# Antibody variants against a bacterial pyridine nucleotide-disulfide oxidoreductase

Target sequence: MWGTSIIKFFDLTLGRTGLTEQEAKNLQIAYAVETITASDHAGYYPGTEKMDIKLVYHKENNLLLGAQIIGKAGVDKRIDVLATALYNNMTVEQLTDLDLAYAPPYNGVWDPIQQMARKI

Starting Fv, each chain numbered sequentially: VH: EVQLQQSGPELVKPGASVKMSCKASGYTFTTYYIHWVKQKPGQGLEWIGYINPGNGNTKYNEKFKGKATLTSDKSSSTAYMELSSLASEDSAVYYCARGVEEIPFDYWGQGTLVTVSA VL: NIMMTQSPSSLAVSAGEKVTMSCKSSQSLLPFIGNMYLLAWYQQKPGQSPKLLIYWGSRRVSGVPDRFTGSGSGTDFTLTISSVQAEDLAVYYCHQSGSGYTFGGGTKLEIK

Structure prediction before any mutation:
């Protein structure tokens, strides 16, 4: 059930956990999706890279169903947070409540996960 | 350097079976699936199935269930395909390629020619 | 279940000409993230294995010339070669991996 994987493809890292949108559609689940692009860490530190995050969540109760992340940096940390959230049956709203570790070389004031959750 | 090295050509009689190999190097074998693809002479590409070397799981194109059997050996980083009950329509080049989830087939083997001849 | 239909089946053009080839799916393909589709283009030169050219609908593999452009969404995808070169003689295959694994029938490109 809690399928989580991470792999490197060229200079990109791909992470996934739970259901993809296609899998949710095939199971006929009432789902919604949202996607953002965010920086992995504060822009004034060197080496900032973009990542794309897609969440699949239940349309009616906002239960997290799955996530996919692609980026050059910081994907491993974020996919494991989302895998833990999935294991604990968290909703998308609850992701914004996480007290995630913060320092400018590693994320912004809002971690990409929380930026994603706030958009929903 | 990622490489997929396939076994040499096979000349076989109708009704026989053949088992071919695809040896992977240059990456962690268990992190990618090995896909198999058929190409009859002068024709297009046809997906046969994959094996996940990490857990042994397989998926087959329905057309090839009962025809193809996919296995792998982690210790030798080698994937295998066995074709059974060979007939003339099975004469083709068979490729292995690696791919997983959202990753396309970025590396291919050189192909194994199978010729089924009476 | 998803069928991929390529057109034309073949064409011949002079070097320097622009070529556009089509790949249509029987069902709308879902993007895996944003506008990135699990749709790839492979180039197969005579006597060679297929080679990945374009992935995720529009991304070029490193080393692929920028005359090659992949585009499209939903059911309609195209590969465009802006100025065809002699070495582009090949059969081009599209492939979807979003729901199952399906190759198109191929487009054979010849250079006059």

Every structure and outcome here is a model's prediction, not a laboratory measurement.

## Heavy p.Glu102Ser and light p.Phe32Ser

What do serines in CDR-H3 and CDR-L1 do? The predicted effect is negative. Heavy 102 loses its hydrogen bond to target Gln68, while light 32 trades a backbone hydrogen bond to target Lys54 for a bond to Gln68. Heavy Glu101 gains a salt bridge to target Arg16 but loses its bond to target Ser5. Neither mutation can be blamed individually.

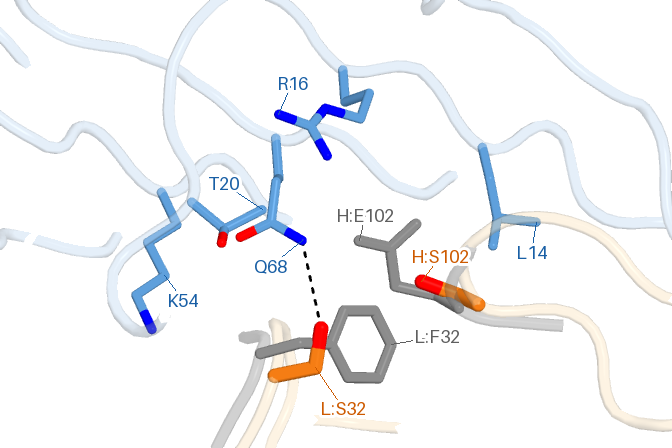
Light p.Phe32Ser and heavy p.Glu102Ser near target Leu14, Arg16, Lys54 and Gln68, with old side chains gray, new ones orange and target residues blue. Here and below, any dashes link polar atoms that lie close in one sampled model; only those that persist from model to model count as bonds in the text.

## Heavy p.Thr31Ser

Does removing a methyl group in CDR-H1 matter? Predicted affinity is about unchanged. Both residues only graze target Ile7, so the starting design remains the incumbent.

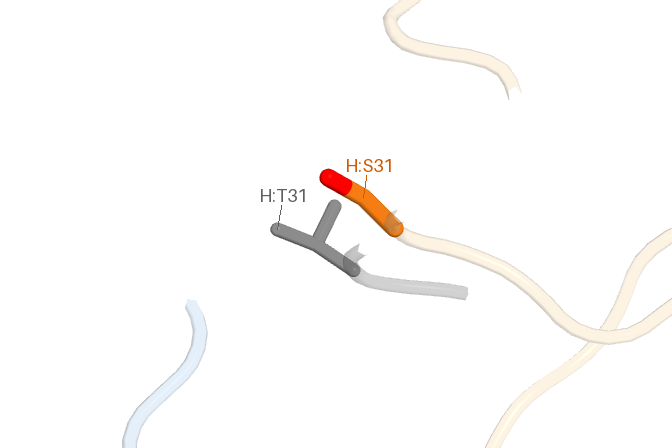
Heavy p.Thr31Ser, with no target residue close enough to draw.

## Heavy p.Asp106Tyr

How does an aromatic ring compare with an acid in CDR-H3? This variant is predicted to bind more tightly and becomes the incumbent. Aspartate lies against target Phe9; tyrosine also reaches target Phe10. An uncharged ring probably suits these greasy neighbors better than a carboxylate, which is costly to shield from water.

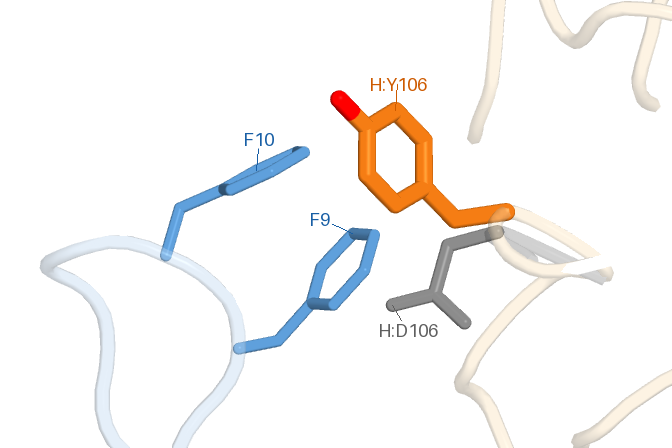
Heavy p.Asp106Tyr beside target Phe9 and Phe10.

## Heavy p.Pro104Glu and light p.Ser99Arg

What follows from adding a charge to each CDR3? The pair is expected to reduce affinity sharply. Heavy Pro104 rests on target Phe9, which glutamate scarcely reaches; light 99 meets target Gln22 either way. Lost nonpolar packing and loop rigidity are plausible causes, though the arginine may contribute.

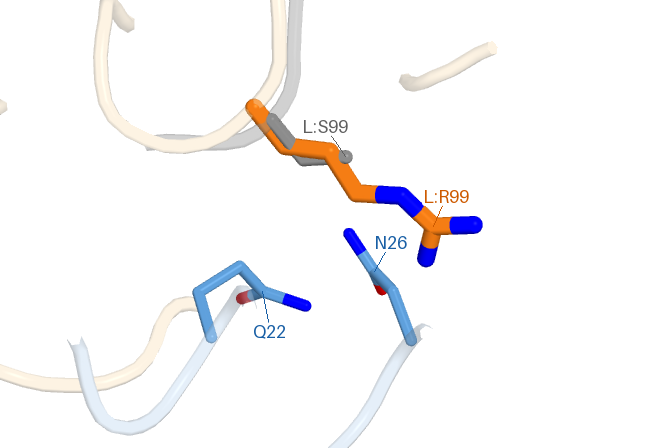
Light p.Ser99Arg near target Gln22 and Asn26.

## Heavy p.Ile103Trp and light p.Gly34Leu

How do bulkier residues fare in CDR-H3 and CDR-L1? The variant is predicted to bind more weakly. Tryptophan covers the same target residues as isoleucine: Ile7, Phe9 and Leu14. Leucine adds packing against target Thr35 and Asp52. However, heavy Glu102 loses its bond to target Gln68 and sits near the like-charged target Glu23, suggesting that the bulk displaces neighbors.

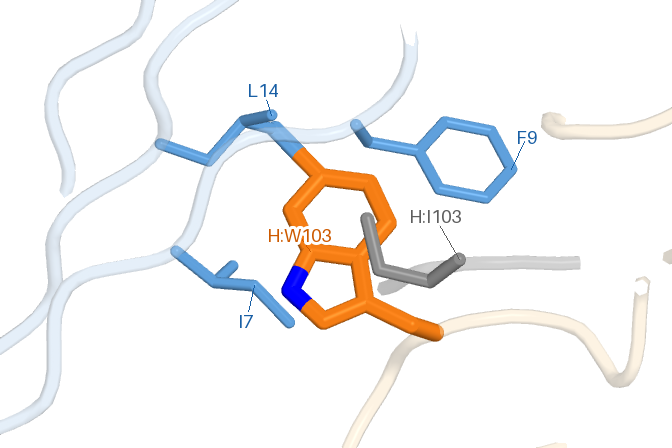
Heavy p.Ile103Trp with target Ile7, Phe9 and Leu14.

## Heavy p.Thr31Met and p.Tyr106Trp

What about enlarging these heavy-chain residues? The predicted effect is negative. Tryptophan meets target Phe9 and Phe10 just as tyrosine does, and methionine finds no stable partner. Light Phe32 gains packing, but heavy Ile103 leaves target Ile7, and hydrogen bonds to target Lys8 and Gln68 disappear. Either mutation could be responsible.

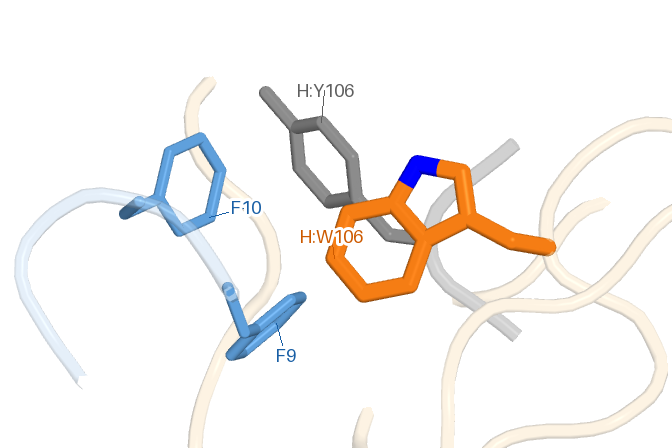
Heavy p.Tyr106Trp beside target Phe9 and Phe10.

## Light p.Leu30Lys and p.Tyr55Lys

How does the light chain respond to lysines? They are expected to reduce affinity. In CDR-L1, Lys30 keeps leucine's contacts with target Glu21 and Gln22 and adds a backbone hydrogen bond, but approaches the positive target Lys25. In the framework, Lys55 gives up most of tyrosine's packing on target Phe9 and Phe10. Repulsion and lost aromatic contact may both count.

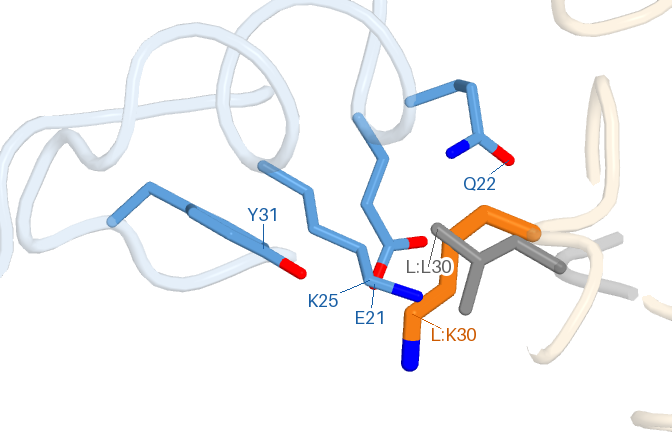
Light p.Leu30Lys among target Glu21, Gln22 and Lys25.

## Heavy p.Tyr106Val and light p.Ser99Thr

What happens with a beta-branched residue in each CDR3? The predicted effect is roughly neutral, and the incumbent stays. Valine still touches target Phe9 and Phe10, while threonine loosens serine's contact with target Gln22. Unless the effects cancel, heavy 106 may need nonpolar surface more than a ring.

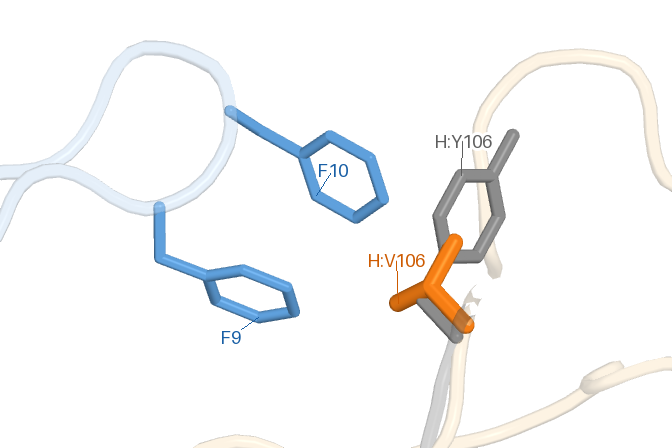
Heavy p.Tyr106Val beside target Phe9 and Phe10.

## Heavy p.Tyr106Phe and light p.Ile33Val

What comes of trimming a hydroxyl from CDR-H3 and a methyl from CDR-L1? The pair is expected to enhance affinity, and both mutations pass into the new incumbent. Phenylalanine keeps target Phe9 but loses Phe10. Valine retains target Asp52, Ile53, Lys54 and Ile70 and adds Gln68, while neighboring light Phe32 settles against target Arg16, Thr20 and Gln68. A snugger CDR-L1 may outweigh the heavy chain's lost hydrogen bonds to target Lys8 and Gln68, but neither mutation is tested alone.

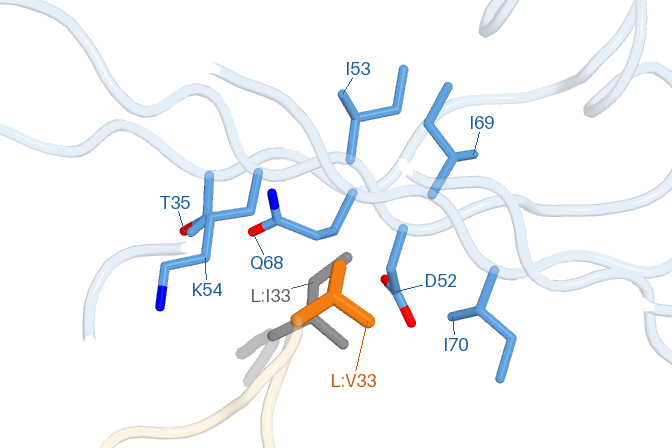
Light p.Ile33Val near target Asp52, Ile53, Lys54, Gln68 and Ile70.

## Light p.Pro31Tyr

What if tyrosine replaces the CDR-L1 proline? The variant is predicted to bind much more weakly. Proline's backbone hydrogen bond to target Lys54 gives way to packing and a hydrogen bond with target Gln68. The antibody shifts, breaking the salt bridge between heavy Glu102 and target Arg16.

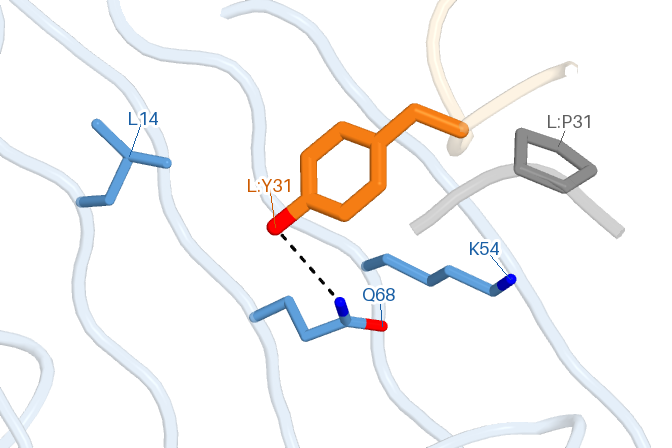
Light p.Pro31Tyr near target Leu14, Lys54 and Gln68.

## Light p.Pro31Glu

And if glutamate takes that position? The predicted effect is strongly negative. Again a bond to target Gln68 replaces the one to Lys54 and the antibody moves, with light Leu30 leaving target Glu21 and Gln22. Such different replacements behaving alike suggests that proline's rigid backbone shapes the loop.

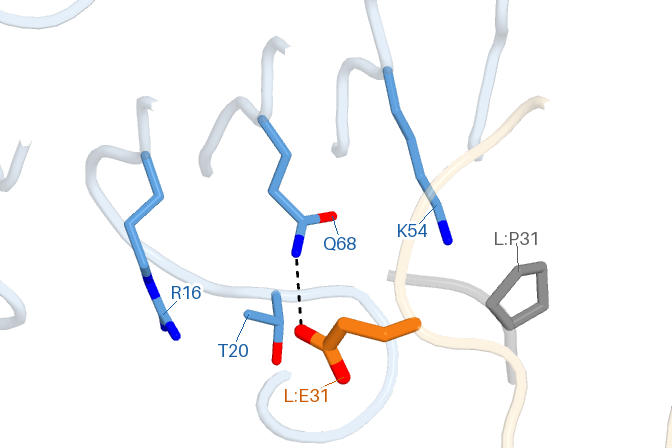
Light p.Pro31Glu near target Arg16, Lys54 and Gln68.

## Light p.Gly98Val and p.Ser99Gly

What does rearranging CDR-L3 this way do? It is expected to reduce affinity. Valine packs against target Gln22, which Gly98 only brushes, while position 99 loses that contact. This exchange does not clearly explain the decline; moving the glycine may alter the loop's shape.

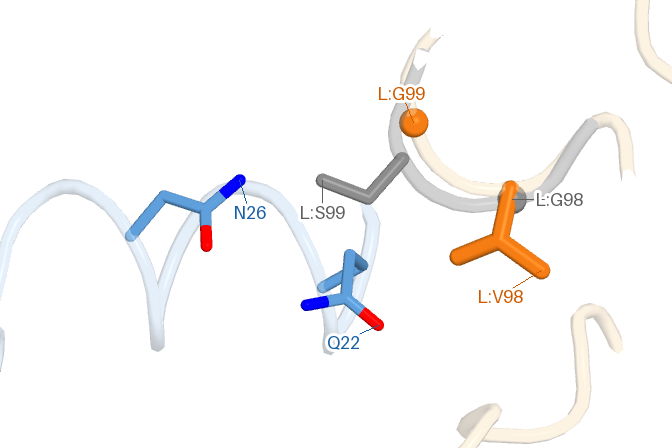
Light p.Gly98Val and p.Ser99Gly near target Gln22 and Asn26.

## Light p.Arg59Tyr

Does swapping charge for a ring in CDR-L2 matter? Predicted binding stays about level, leaving the incumbent in place. Arginine only skims target Leu12 and tyrosine makes no lasting contact, so the position appears peripheral.

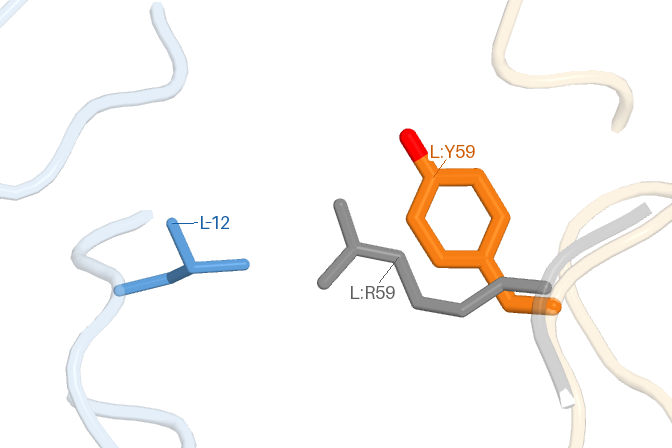
Light p.Arg59Tyr near target Leu12.

## Heavy p.Tyr32Leu and p.Glu101Arg

How does a CDR-H3 charge reversal fare alongside leucine in CDR-H1? The predicted effect is about neutral, so neither is kept. Glu101 pairs with target Arg16 but lies near target Glu23; arginine swaps the attraction and repulsion, which may balance, though heavy Glu102 also loses its bridge to Arg16. Leucine gives up only tyrosine's faint contact with target Ile7 and Lys8.

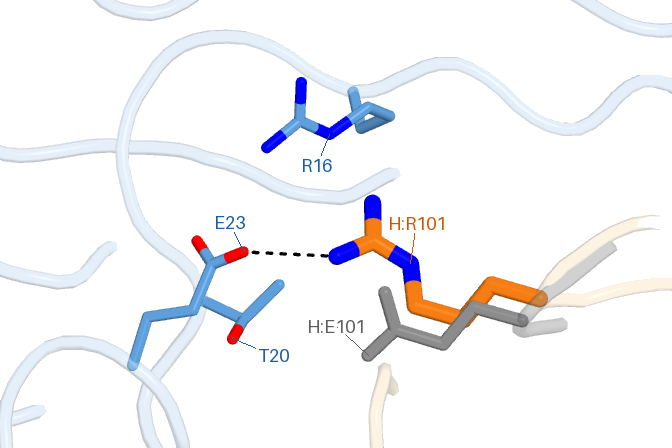
Heavy p.Glu101Arg near target Arg16, Thr20 and Glu23.

## Heavy p.Glu101Asp and light p.Phe32Trp

What about a shorter acid in CDR-H3 and a larger ring in CDR-L1? Expected affinity hardly moves, and the incumbent stands. Aspartate withdraws from both target Arg16 and Glu23, and heavy Glu102 loses its salt bridge. Tryptophan keeps target Arg16 and Gln68, exchanging Thr20 for Leu14. The bridges seem dispensable, unless the ring compensates.

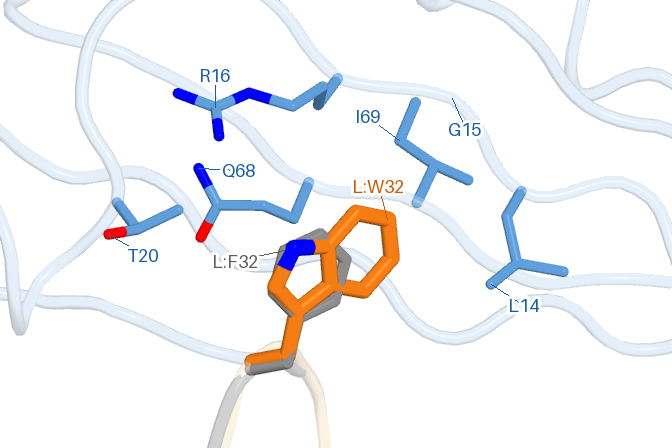
Light p.Phe32Trp near target Leu14, Arg16, Thr20 and Gln68.

## What the predictions favor

The best design carries heavy p.Asp106Phe and light p.Ile33Val. It is predicted to bind much more tightly than the start, with a confidently modelled interface.

Final sequence: VH: EVQLQQSGPELVKPGASVKMSCKASGYTFTTYYIHWVKQKPGQGLEWIGYINPGNGNTKYNEKFKGKATLTSDKSSSTAYMELSSLASEDSAVYYCARGVEEIPFFYWGQGTLVTVSA VL: NIMMTQSPSSLAVSAGEKVTMSCKSSQSLLPFVGNMYLLAWYQQKPGQSPKLLIYWGSRRVSGVPDRFTGSGSGTDFTLTISSVQAEDLAVYYCHQSGSGYTFGGGTKLEIK

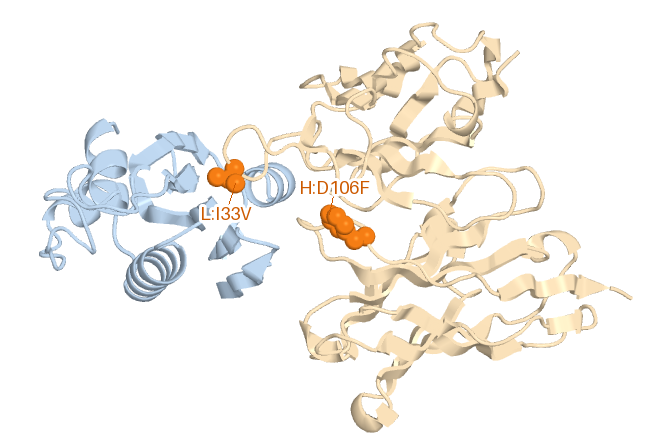
The final complex, target pale blue and antibody pale orange, with heavy Phe106 and light Val33 side chains as orange spheres.

The predictions favor nonpolar cover for the target's strand residues Ile7, Phe9, Leu12, Leu14 and Ile70, supplied by heavy Ile103 and Phe106 and light Tyr55 and Trp56. Heavy 106 does well with an uncharged side chain in place of aspartate.

In CDR-L1, they favor Leu30 against target Glu21 and Gln22, proline at 31 for its backbone bond to target Lys54, an aromatic at 32 near target Arg16 and Gln68, and compact valine at 33. Heavy Glu101 and Glu102 pair with target Arg16, though these bridges appear negotiable.

The clearest thing to avoid is replacing light Pro31. Paired mutations also caution against charges beside target Phe9 or positive ones near target Lys25, tryptophan at heavy 103 or 106, and disturbing light Gly98 and Ser99 beside target Gln22.